# Swaps in an antibody Fv against the phospholipase C PLAT domain

Target, the PLAT domain of Clostridium novyi phospholipase C: NGLMVVIKTANEIAAGTDDYVYFGIERKDGTVQEWTLDNPGNDFEANQEDTYILKIKKPSIKFSDINRMWIRKANFTPVSDDWKVKGIKVIADGSVQYEKQINKWIHGNEKYYIN

Starting Fv, with each chain numbered sequentially: VH: QVQLVQSGAEVKKPGSSVKVSCKASGGTSYRYLDHWVRQAPGQGLEWMGGIISSYGKTDYNQRFKGRVTITADESTSTAYMELSSLRSEDTAVYYCARLVVKPKKRELFDYWGQGTLVTVSS VL: DIVMTQTPLSLSVTPGQPASISCRSSQSFYVEGVPNDHHWYLQKPGQSPQLLIYFASNRASGVPDRFSGSGSGTDFTLKISRVEAEDVGVYYCMQNYQIPATFGQGTKLEIK

This is the structural model for those sequences.
Amino acid sequence: NGLMVVIKTANEIAAGTDDYVYFGIERKDGTVQEWTLDNPGNDFEANQEDTYILKIKKPSIKFSDINRMWIRKANFTPVSDDWKVKGIKVIADGSVQYEKQINKWIHGNEKYYIN
Amino acid sequence: QVQLVQSGAEVKKPGSSVKVSCKASGGTSYRYLDHWVRQAPGQGLEWMGGIISSYGKTDYNQRFKGRVTITADESTSTAYMELSSLRSEDTAVYYCARLVVKPKKRELFDYWGQGTLVTVSS
Amino acid sequence: DIVMTQTPLSLSVTPGQPASISCRSSQSFYVEGVPNDHHWYLQKPGQSPQLLIYFASNRASGVPDRFSGSGSGTDFTLKISRVEAEDVGVYYCMQNYQIPATFGQGTKLEIK
Repeated sequence: NGLMVVIKTANEIAAGTDDYVYFGIERKDGTVQEWTLDNPGNDFEANQEDTYILKIKKPSIKFSDINRMWIRKANFTPVSDDWKVKGIKVIADGSVQYEKQINKWIHGNEKYYIN
Repeated sequence: QVQLVQSGAEVKKPGSSVKVSCKASGGTSYRYLDHWVRQAPGQGLEWMGGIISSYGKTDYNQRFKGRVTITADESTSTAYMELSSLRSEDTAVYYCARLVVKPKKRELFDYWGQGTLVTVSS
Repeated sequence: DIVMTQTPLSLSVTPGQPASISCRSSQSFYVEGVPNDHHWYLQKPGQSPQLLIYFASNRASGVPDRFSGSGSGTDFTLKISRVEAEDVGVYYCMQNYQIPATFGQGTKLEIK
């Protein structure tokens, strides 16, 4: 019971990042949660697909409870390690609930809303 | 251990440019970035910009954009900061600094050059 | 730009006594489960700045354990449990949560 997020980093030179990356949701009741996306090994390398299983505090969540979703990259140092995202999938309730091609550079700490 | 050695002091006229070098000795296999901080006489620290040398990615403080150019030459282990259209208020000590980053351990190590005094006067 | 405001701007301390410096940001850096992107530097007289505390509370290599940092969100504190003569200098807080990185105004610490 939870969310699974799959993110593809673009197949371009320097598309990956070592900065912190987060996935976040805002629920229809207004509550917000963010997760650090950090698996063992190197995350977000060029042309890499990374899968994250996100633990939900409530016993259950339906995808329909979600109002907004975003990815966010936080600078780790004074210079942004920019990240180009090819696409993202969100899996909940036993199936892919959301999928989008993004093909954009993520430059800073701001939320990039995917919906 | 990394040591950073900067080029010597300079006296410049208004309207000219200055290019300060920062040569690194010693090394690391970890990712690092170089950035530049200046300090006017009797004043605090002001961040100017920086570069991730491995891909040449730069970020600048917008108050300097258009006047500051930061570059790196990996073959000589040297970073450069060039400030153009100099004014008297650009009189300051210019520091280079290197941050070595261990992202999975979330550790930072910093190293600073000795500073380069740039005096802008008529 | 994020404004970092330090208090006090000057501090005179008897050796062996504690010292405390506050830093307030114009914008919160709080993210649950993530280190605050807040750091402390010391510039000793005639020297380049040096990192003391990174991510609000971690001592940099070689920094004595009498230095500690704390705080979250908008309010951060540097404490020195027992001030020594070598601690004189100007202390700066700094953020790199948002570009451009910005420093506080500095707090000059002197021995009384």

All structures and outcomes here are computed predictions, not laboratory measurements.

## The VL loops

Would VH p.Ser53Ala + VL p.Asn36Gln + VL p.Tyr97Phe be considered affinity-maturing?

No, predicted affinity stays flat, and the start remains the running best. Of the original residues, only VL Tyr97 has a steady partner, target Asn109. The variant cannot be placed reliably, so its contacts are unknown.

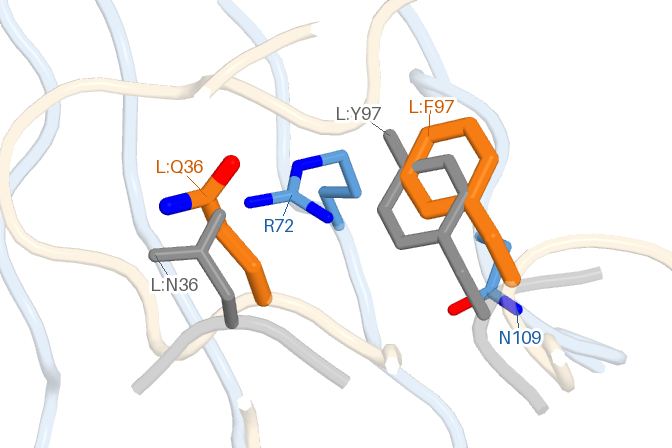
VL p.Tyr97Phe + VL p.Asn36Gln near target Arg72 and Asn109, with old side chains gray, new ones orange and target residues blue. These views use one predicted model apiece and draw its polar contacts as dashes; some don't hold up in repeat predictions, and the text doesn't count them.

Is predicted binding stronger or weaker with VL p.Phe29Leu + VL p.Asn96His?

Neither; it is about equal, and the swaps are dropped. VL His96 lies against target Thr77 and Pro78 as asparagine does, while VL position 29 has no steady partner either way.

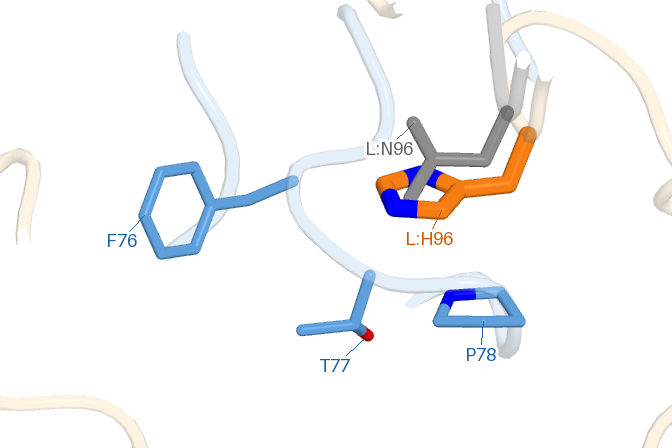
VL p.Asn96His beside target Phe76, Thr77 and Pro78.

## The target's acidic loops and nearby strands

Is VH p.Tyr55Arg + VH p.Pro103Lys enhancing, neutral or detrimental to modelled affinity?

Enhancing, and this becomes the running best. VH Tyr55 hydrogen-bonds to target Asp81; arginine forms salt bridges with Asp18 and Asp81 and bonds to the Gly16 backbone. VH Lys103 also pairs with target Asp18, which proline only grazes. Positive charge appears to suit this acidic patch, though neither swap is tested alone.

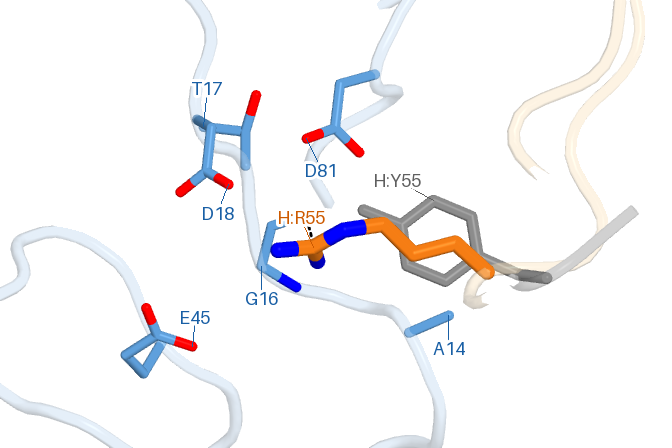
VH p.Tyr55Arg among target Ala14, Gly16, Asp18 and Asp81.

How would VH p.Arg55Asn + VH p.Val101Ile change the interaction?

It is predicted to weaken it, so neither swap stays. Short, neutral VH Asn55 loses the salt bridges to target Asp18 and Asp81. That is the likely cost, although VH Ile101, which reaches target Thr77 as well as Phe76, may contribute.

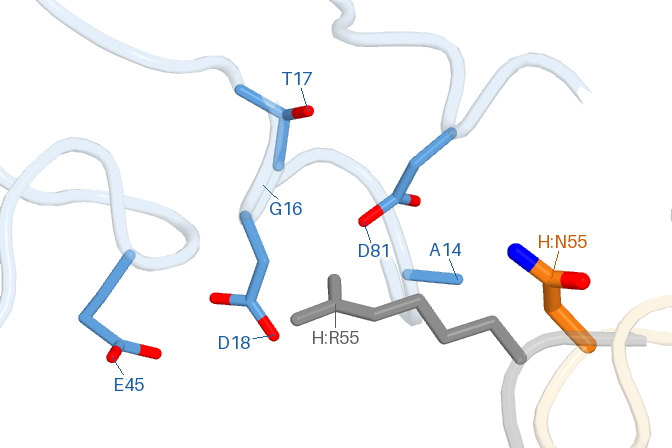
VH p.Arg55Asn with target Ala14, Asp18 and Asp81.

Relative to the running best, would VH p.Arg106Ile + VL p.Val31Ile + VL p.Ile99Thr raise or lower binding?

Neither; predicted binding is unchanged, and nothing is kept. VH Ile106 gives up a salt bridge to target Asp38 and most contact with Tyr20. VL Ile31 settles against target Arg72, while VL position 99 stays marginal. Gains may offset losses, or these contacts may matter little.

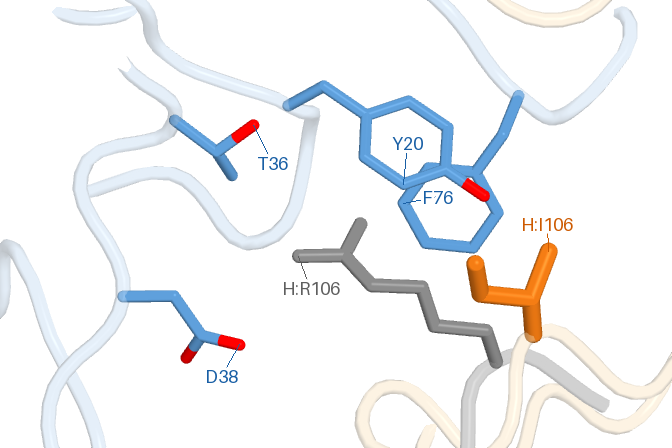
VH p.Arg106Ile near target Tyr20 and Asp38.

Would VH p.Val101Leu + VL p.Val34Leu + VL p.Ile99Leu mature affinity?

No, it erodes predicted affinity and is discarded. VH Leu101 adds contact with target Thr77, VL Leu34 adds target Arg72, and VL Leu99 remains peripheral. The contacts do not explain the decline.

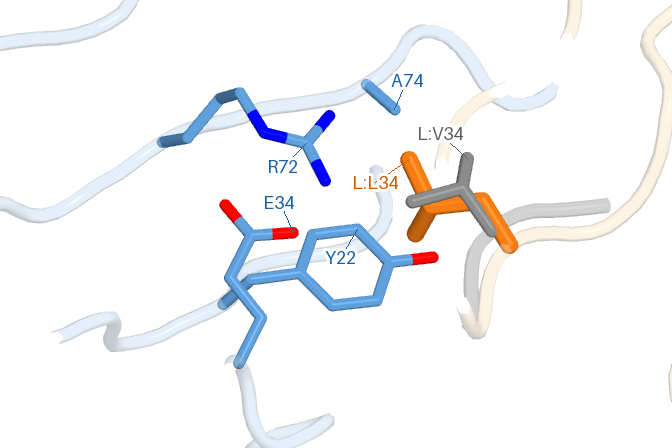
VL p.Val34Leu beside target Tyr22 and Arg72.

Which word fits binding with VH p.Val101Pro + VL p.Val34Thr: stronger or weaker?

Neither; the prediction is about equal, and the running best stands. VH Pro101 keeps target Phe76 and adds Thr77. VL Thr34 trades packing against target Tyr22 for a hydrogen bond to Arg72, plausibly an even exchange.

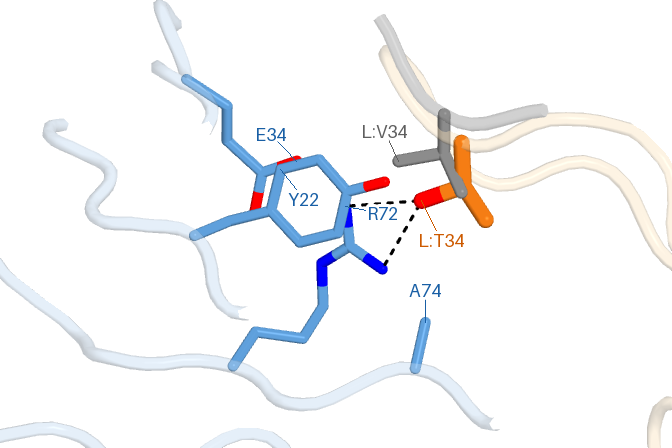
VL p.Val34Thr beside target Tyr22 and Arg72.

How would you classify VH p.Lys103Pro + VL p.Val31Ile + VL p.Tyr97Phe: enhancing, neutral or detrimental?

Detrimental in the prediction, so it is dropped. VH Pro103 cannot form the salt bridge to target Asp18, and neighboring VH Lys104 loses its bridge to target Asp38. VL Ile31 gains packing with target Arg72, and VL Phe97 preserves the backbone bond to target Asn109. Lost charge pairing may contribute, but no swap is isolated.

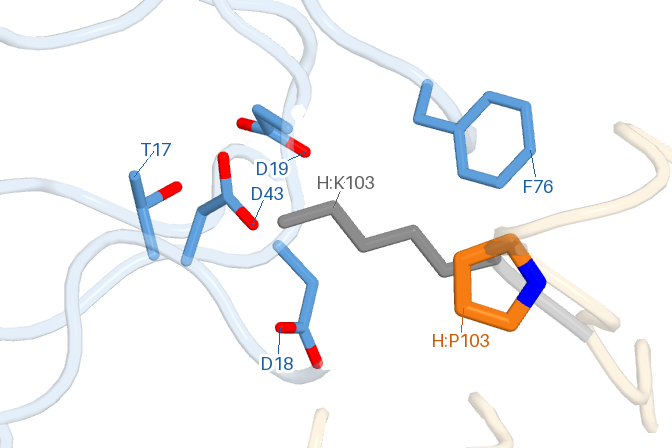
VH p.Lys103Pro near target Asp18, Asp19 and Phe76.

What would VH p.Lys103Pro + VL p.Asp37Asn do to the interaction?

It is expected to change little and is not kept. The bridge from VH position 103 to target Asp18 disappears again, but VH Lys105 now meets target Asp18 and Tyr20, and VL Asn37 bonds to the target Asn75 backbone. These may compensate; losing VH Lys103 is evidently not always costly.

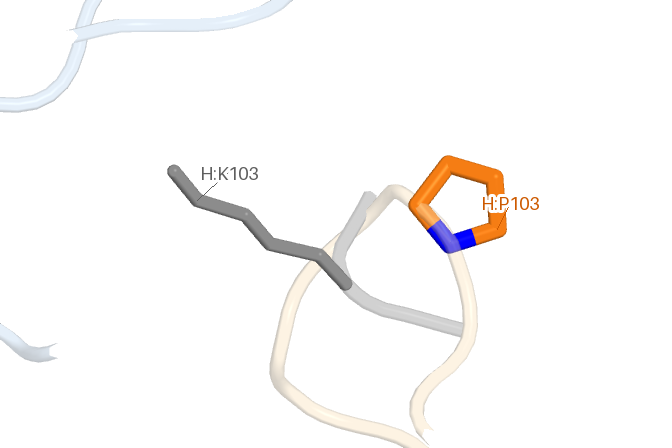
VH p.Lys103Pro, with the old binder overlaid on the new pose.

## Around the target's Phe76 to Asp82 loop

Would VH p.Asp59Asn + VL p.Pro35Trp be expected to raise or lower binding?

Neither, so the running best holds. VH Asn59 keeps aspartate's contacts with target Val79 and Ser80, suggesting that charge is dispensable there. VL Trp35 covers target Tyr20, Ala74 and Phe76, far more than proline reaches, without a net predicted benefit.

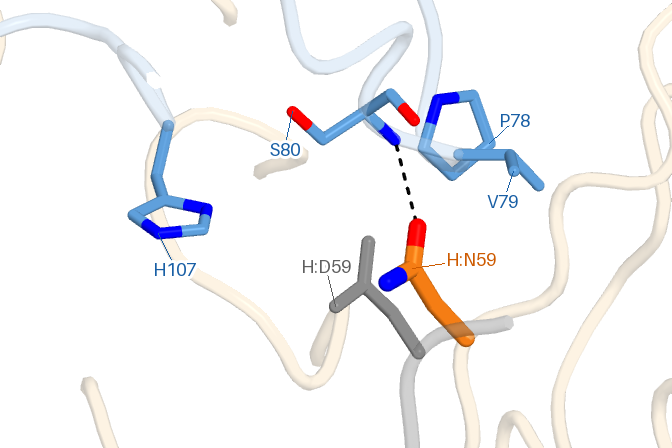
VH p.Asp59Asn beside target Val79 and Ser80.

Does VH p.Leu99Tyr + VL p.Phe55Ala count as affinity-maturing?

No, predicted affinity falls, and both swaps are dropped. VL Ala55 loses the ring that rests against target Tyr20 and Phe76, while bulkier VH Tyr99 meets target Pro78 instead of Thr77. Either disturbance to the packing could be responsible.

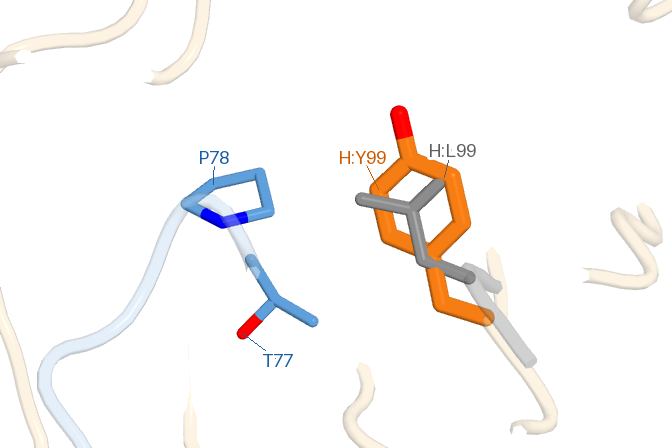
VH p.Leu99Tyr beside target Thr77 and Pro78.

Is binding stronger or weaker with VH p.Gly50Trp + VH p.Lys57Gln?

Far weaker in the prediction, and the variant is discarded. In the running best, VH Lys57 bonds to the target backbone and pairs with target Asp81, while VH Gly50 just brushes target Val79. No reliable pose emerges for the variant, so crowding by tryptophan and loss of charge remain conjectures.

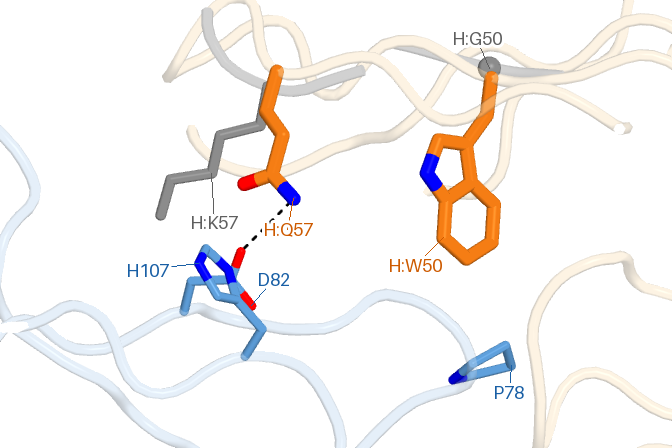
VH p.Gly50Trp + VH p.Lys57Gln near target Pro78, Asp82 and His107, with the old binder overlaid on the new pose.

Is VL p.Asn96His + VL p.Tyr97Ala enhancing, neutral or detrimental?

Enhancing, by prediction, and it becomes the running best. VL His96 still lies against target Thr77 and Pro78, though without asparagine's hydrogen bond. VL Ala97 keeps the bond to target Asn109, which uses the binder's backbone and needs no ring. These contacts leave the gain unexplained.

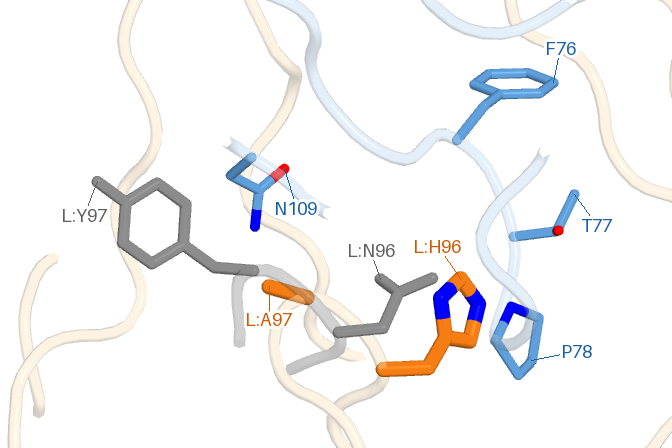
VL p.Asn96His + VL p.Tyr97Ala with target Thr77, Pro78 and Asn109.

## CDR-H3 and CDR-L1

How would VH p.Ser54Ile + VH p.Arg106Val + VL p.Val34Thr alter the interaction?

Predicted binding hardly moves, and nothing is carried forward. VH positions 54 and 106 make little or no contact before or after. VL Thr34, similar in shape to valine, keeps its place against target Tyr20.

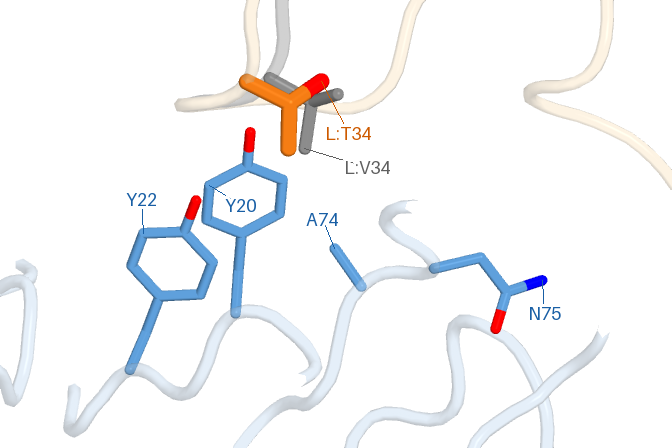
VL p.Val34Thr near target Tyr20 and Tyr22.

Would VH p.Ser54Ile + VH p.Val101Pro + VH p.Lys102Asp + VL p.Val34Thr raise or lower predicted binding?

Raise it, most likely, and all four join the running best. VH Pro101 adds target Thr77 to Phe76, VL Thr34 keeps target Tyr20, and VH Ile54 and VH Asp102 only skim the surface. The VH Asp102 swap is the only one absent from earlier neutral variants, but the combination is also new, so credit cannot be assigned.

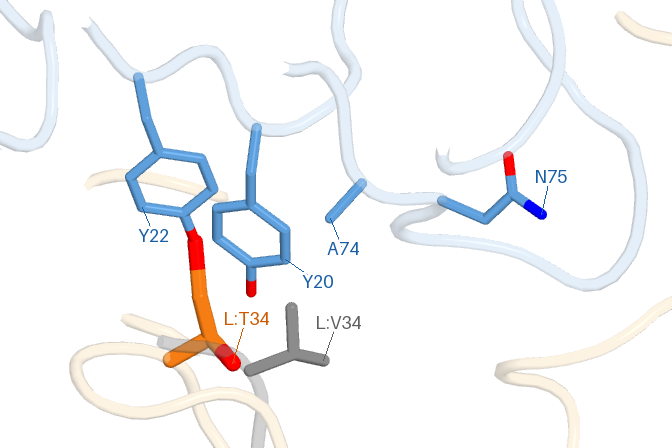
VL p.Val34Thr with target Tyr20, Tyr22, Ala74 and Asn75.

Would VH p.Phe109Asp + VH p.Asp110Glu + VL p.Val31Ile be affinity-maturing?

Yes, predicted affinity rises slightly, giving a new running best. VL Ile31 packs against target Ala74 and Asn109, whereas valine only grazes Arg72. This may help, but the same swap appears earlier in neutral and weaker variants. The VH swaps make no steady contact and could act indirectly.

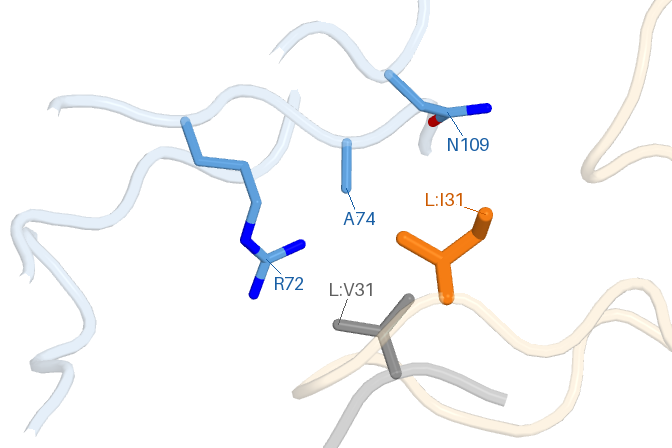
VL p.Val31Ile near target Arg72, Ala74 and Asn109.

Does VH p.Glu107Lys + VL p.Asp37Ala make binding stronger or weaker?

Neither; predicted binding is about equal, and the swaps are dropped. The original residues only brush the target around Phe76, so losing those contacts probably costs little.

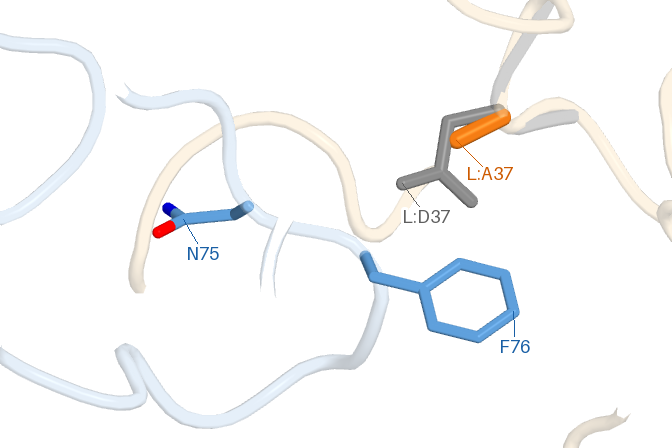
VL p.Asp37Ala near target Asn75 and Phe76.

## The whole interface

The overall best, predicted to bind far better than the start, carries p.Ser54Ile + p.Tyr55Arg + p.Val101Pro + p.Lys102Asp + p.Pro103Lys + p.Phe109Asp + p.Asp110Glu in VH and p.Val31Ile + p.Val34Thr + p.Asn96His + p.Tyr97Ala in VL.

Its sequence: VH: QVQLVQSGAEVKKPGSSVKVSCKASGGTSYRYLDHWVRQAPGQGLEWMGGIISIRGKTDYNQRFKGRVTITADESTSTAYMELSSLRSEDTAVYYCARLVPDKKKRELDEYWGQGTLVTVSS VL: DIVMTQTPLSLSVTPGQPASISCRSSQSFYIEGTPNDHHWYLQKPGQSPQLLIYFASNRASGVPDRFSGSGSGTDFTLKISRVEAEDVGVYYCMQHAQIPATFGQGTKLEIK

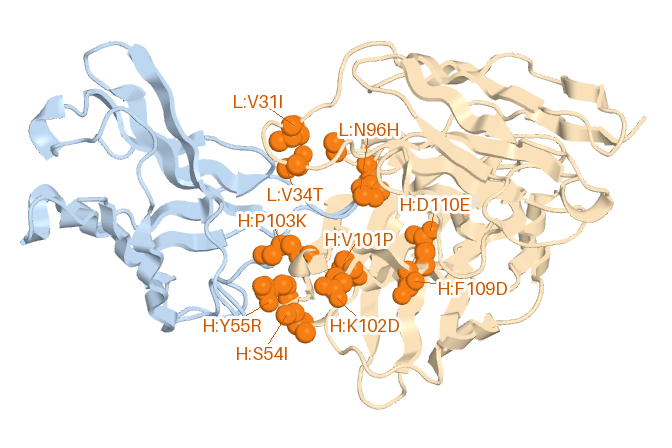
The final complex, with the target pale blue, the binder pale orange and side chains that differ from the start as orange spheres.

The predictions favor long, positive side chains facing the target's acidic loops. VH Arg55 pairs with target Asp18 and Asp81, VH Arg31 with target Asp18 and Glu45, VH Lys57 with target Asp82, and VH Lys104 with target Asp38 and Asp43. VH Lys103 fits here too, though it seems replaceable in some settings.

They also favor close, largely nonpolar packing around target Phe76 to Val79, supplied by VH Leu33, Trp47, Ile52, Leu99 and Pro101, and by VL Phe55 and His96. Modest side chains suffice nearby, at VL Ile31, Thr34 and Ala97.

The predictions argue against neutralizing VH position 55 or 57, putting large aromatics at VH position 50 or 99, and removing the VL Phe55 ring, although each warning comes from combined swaps. Extra contact from a larger side chain does not reliably improve predicted binding.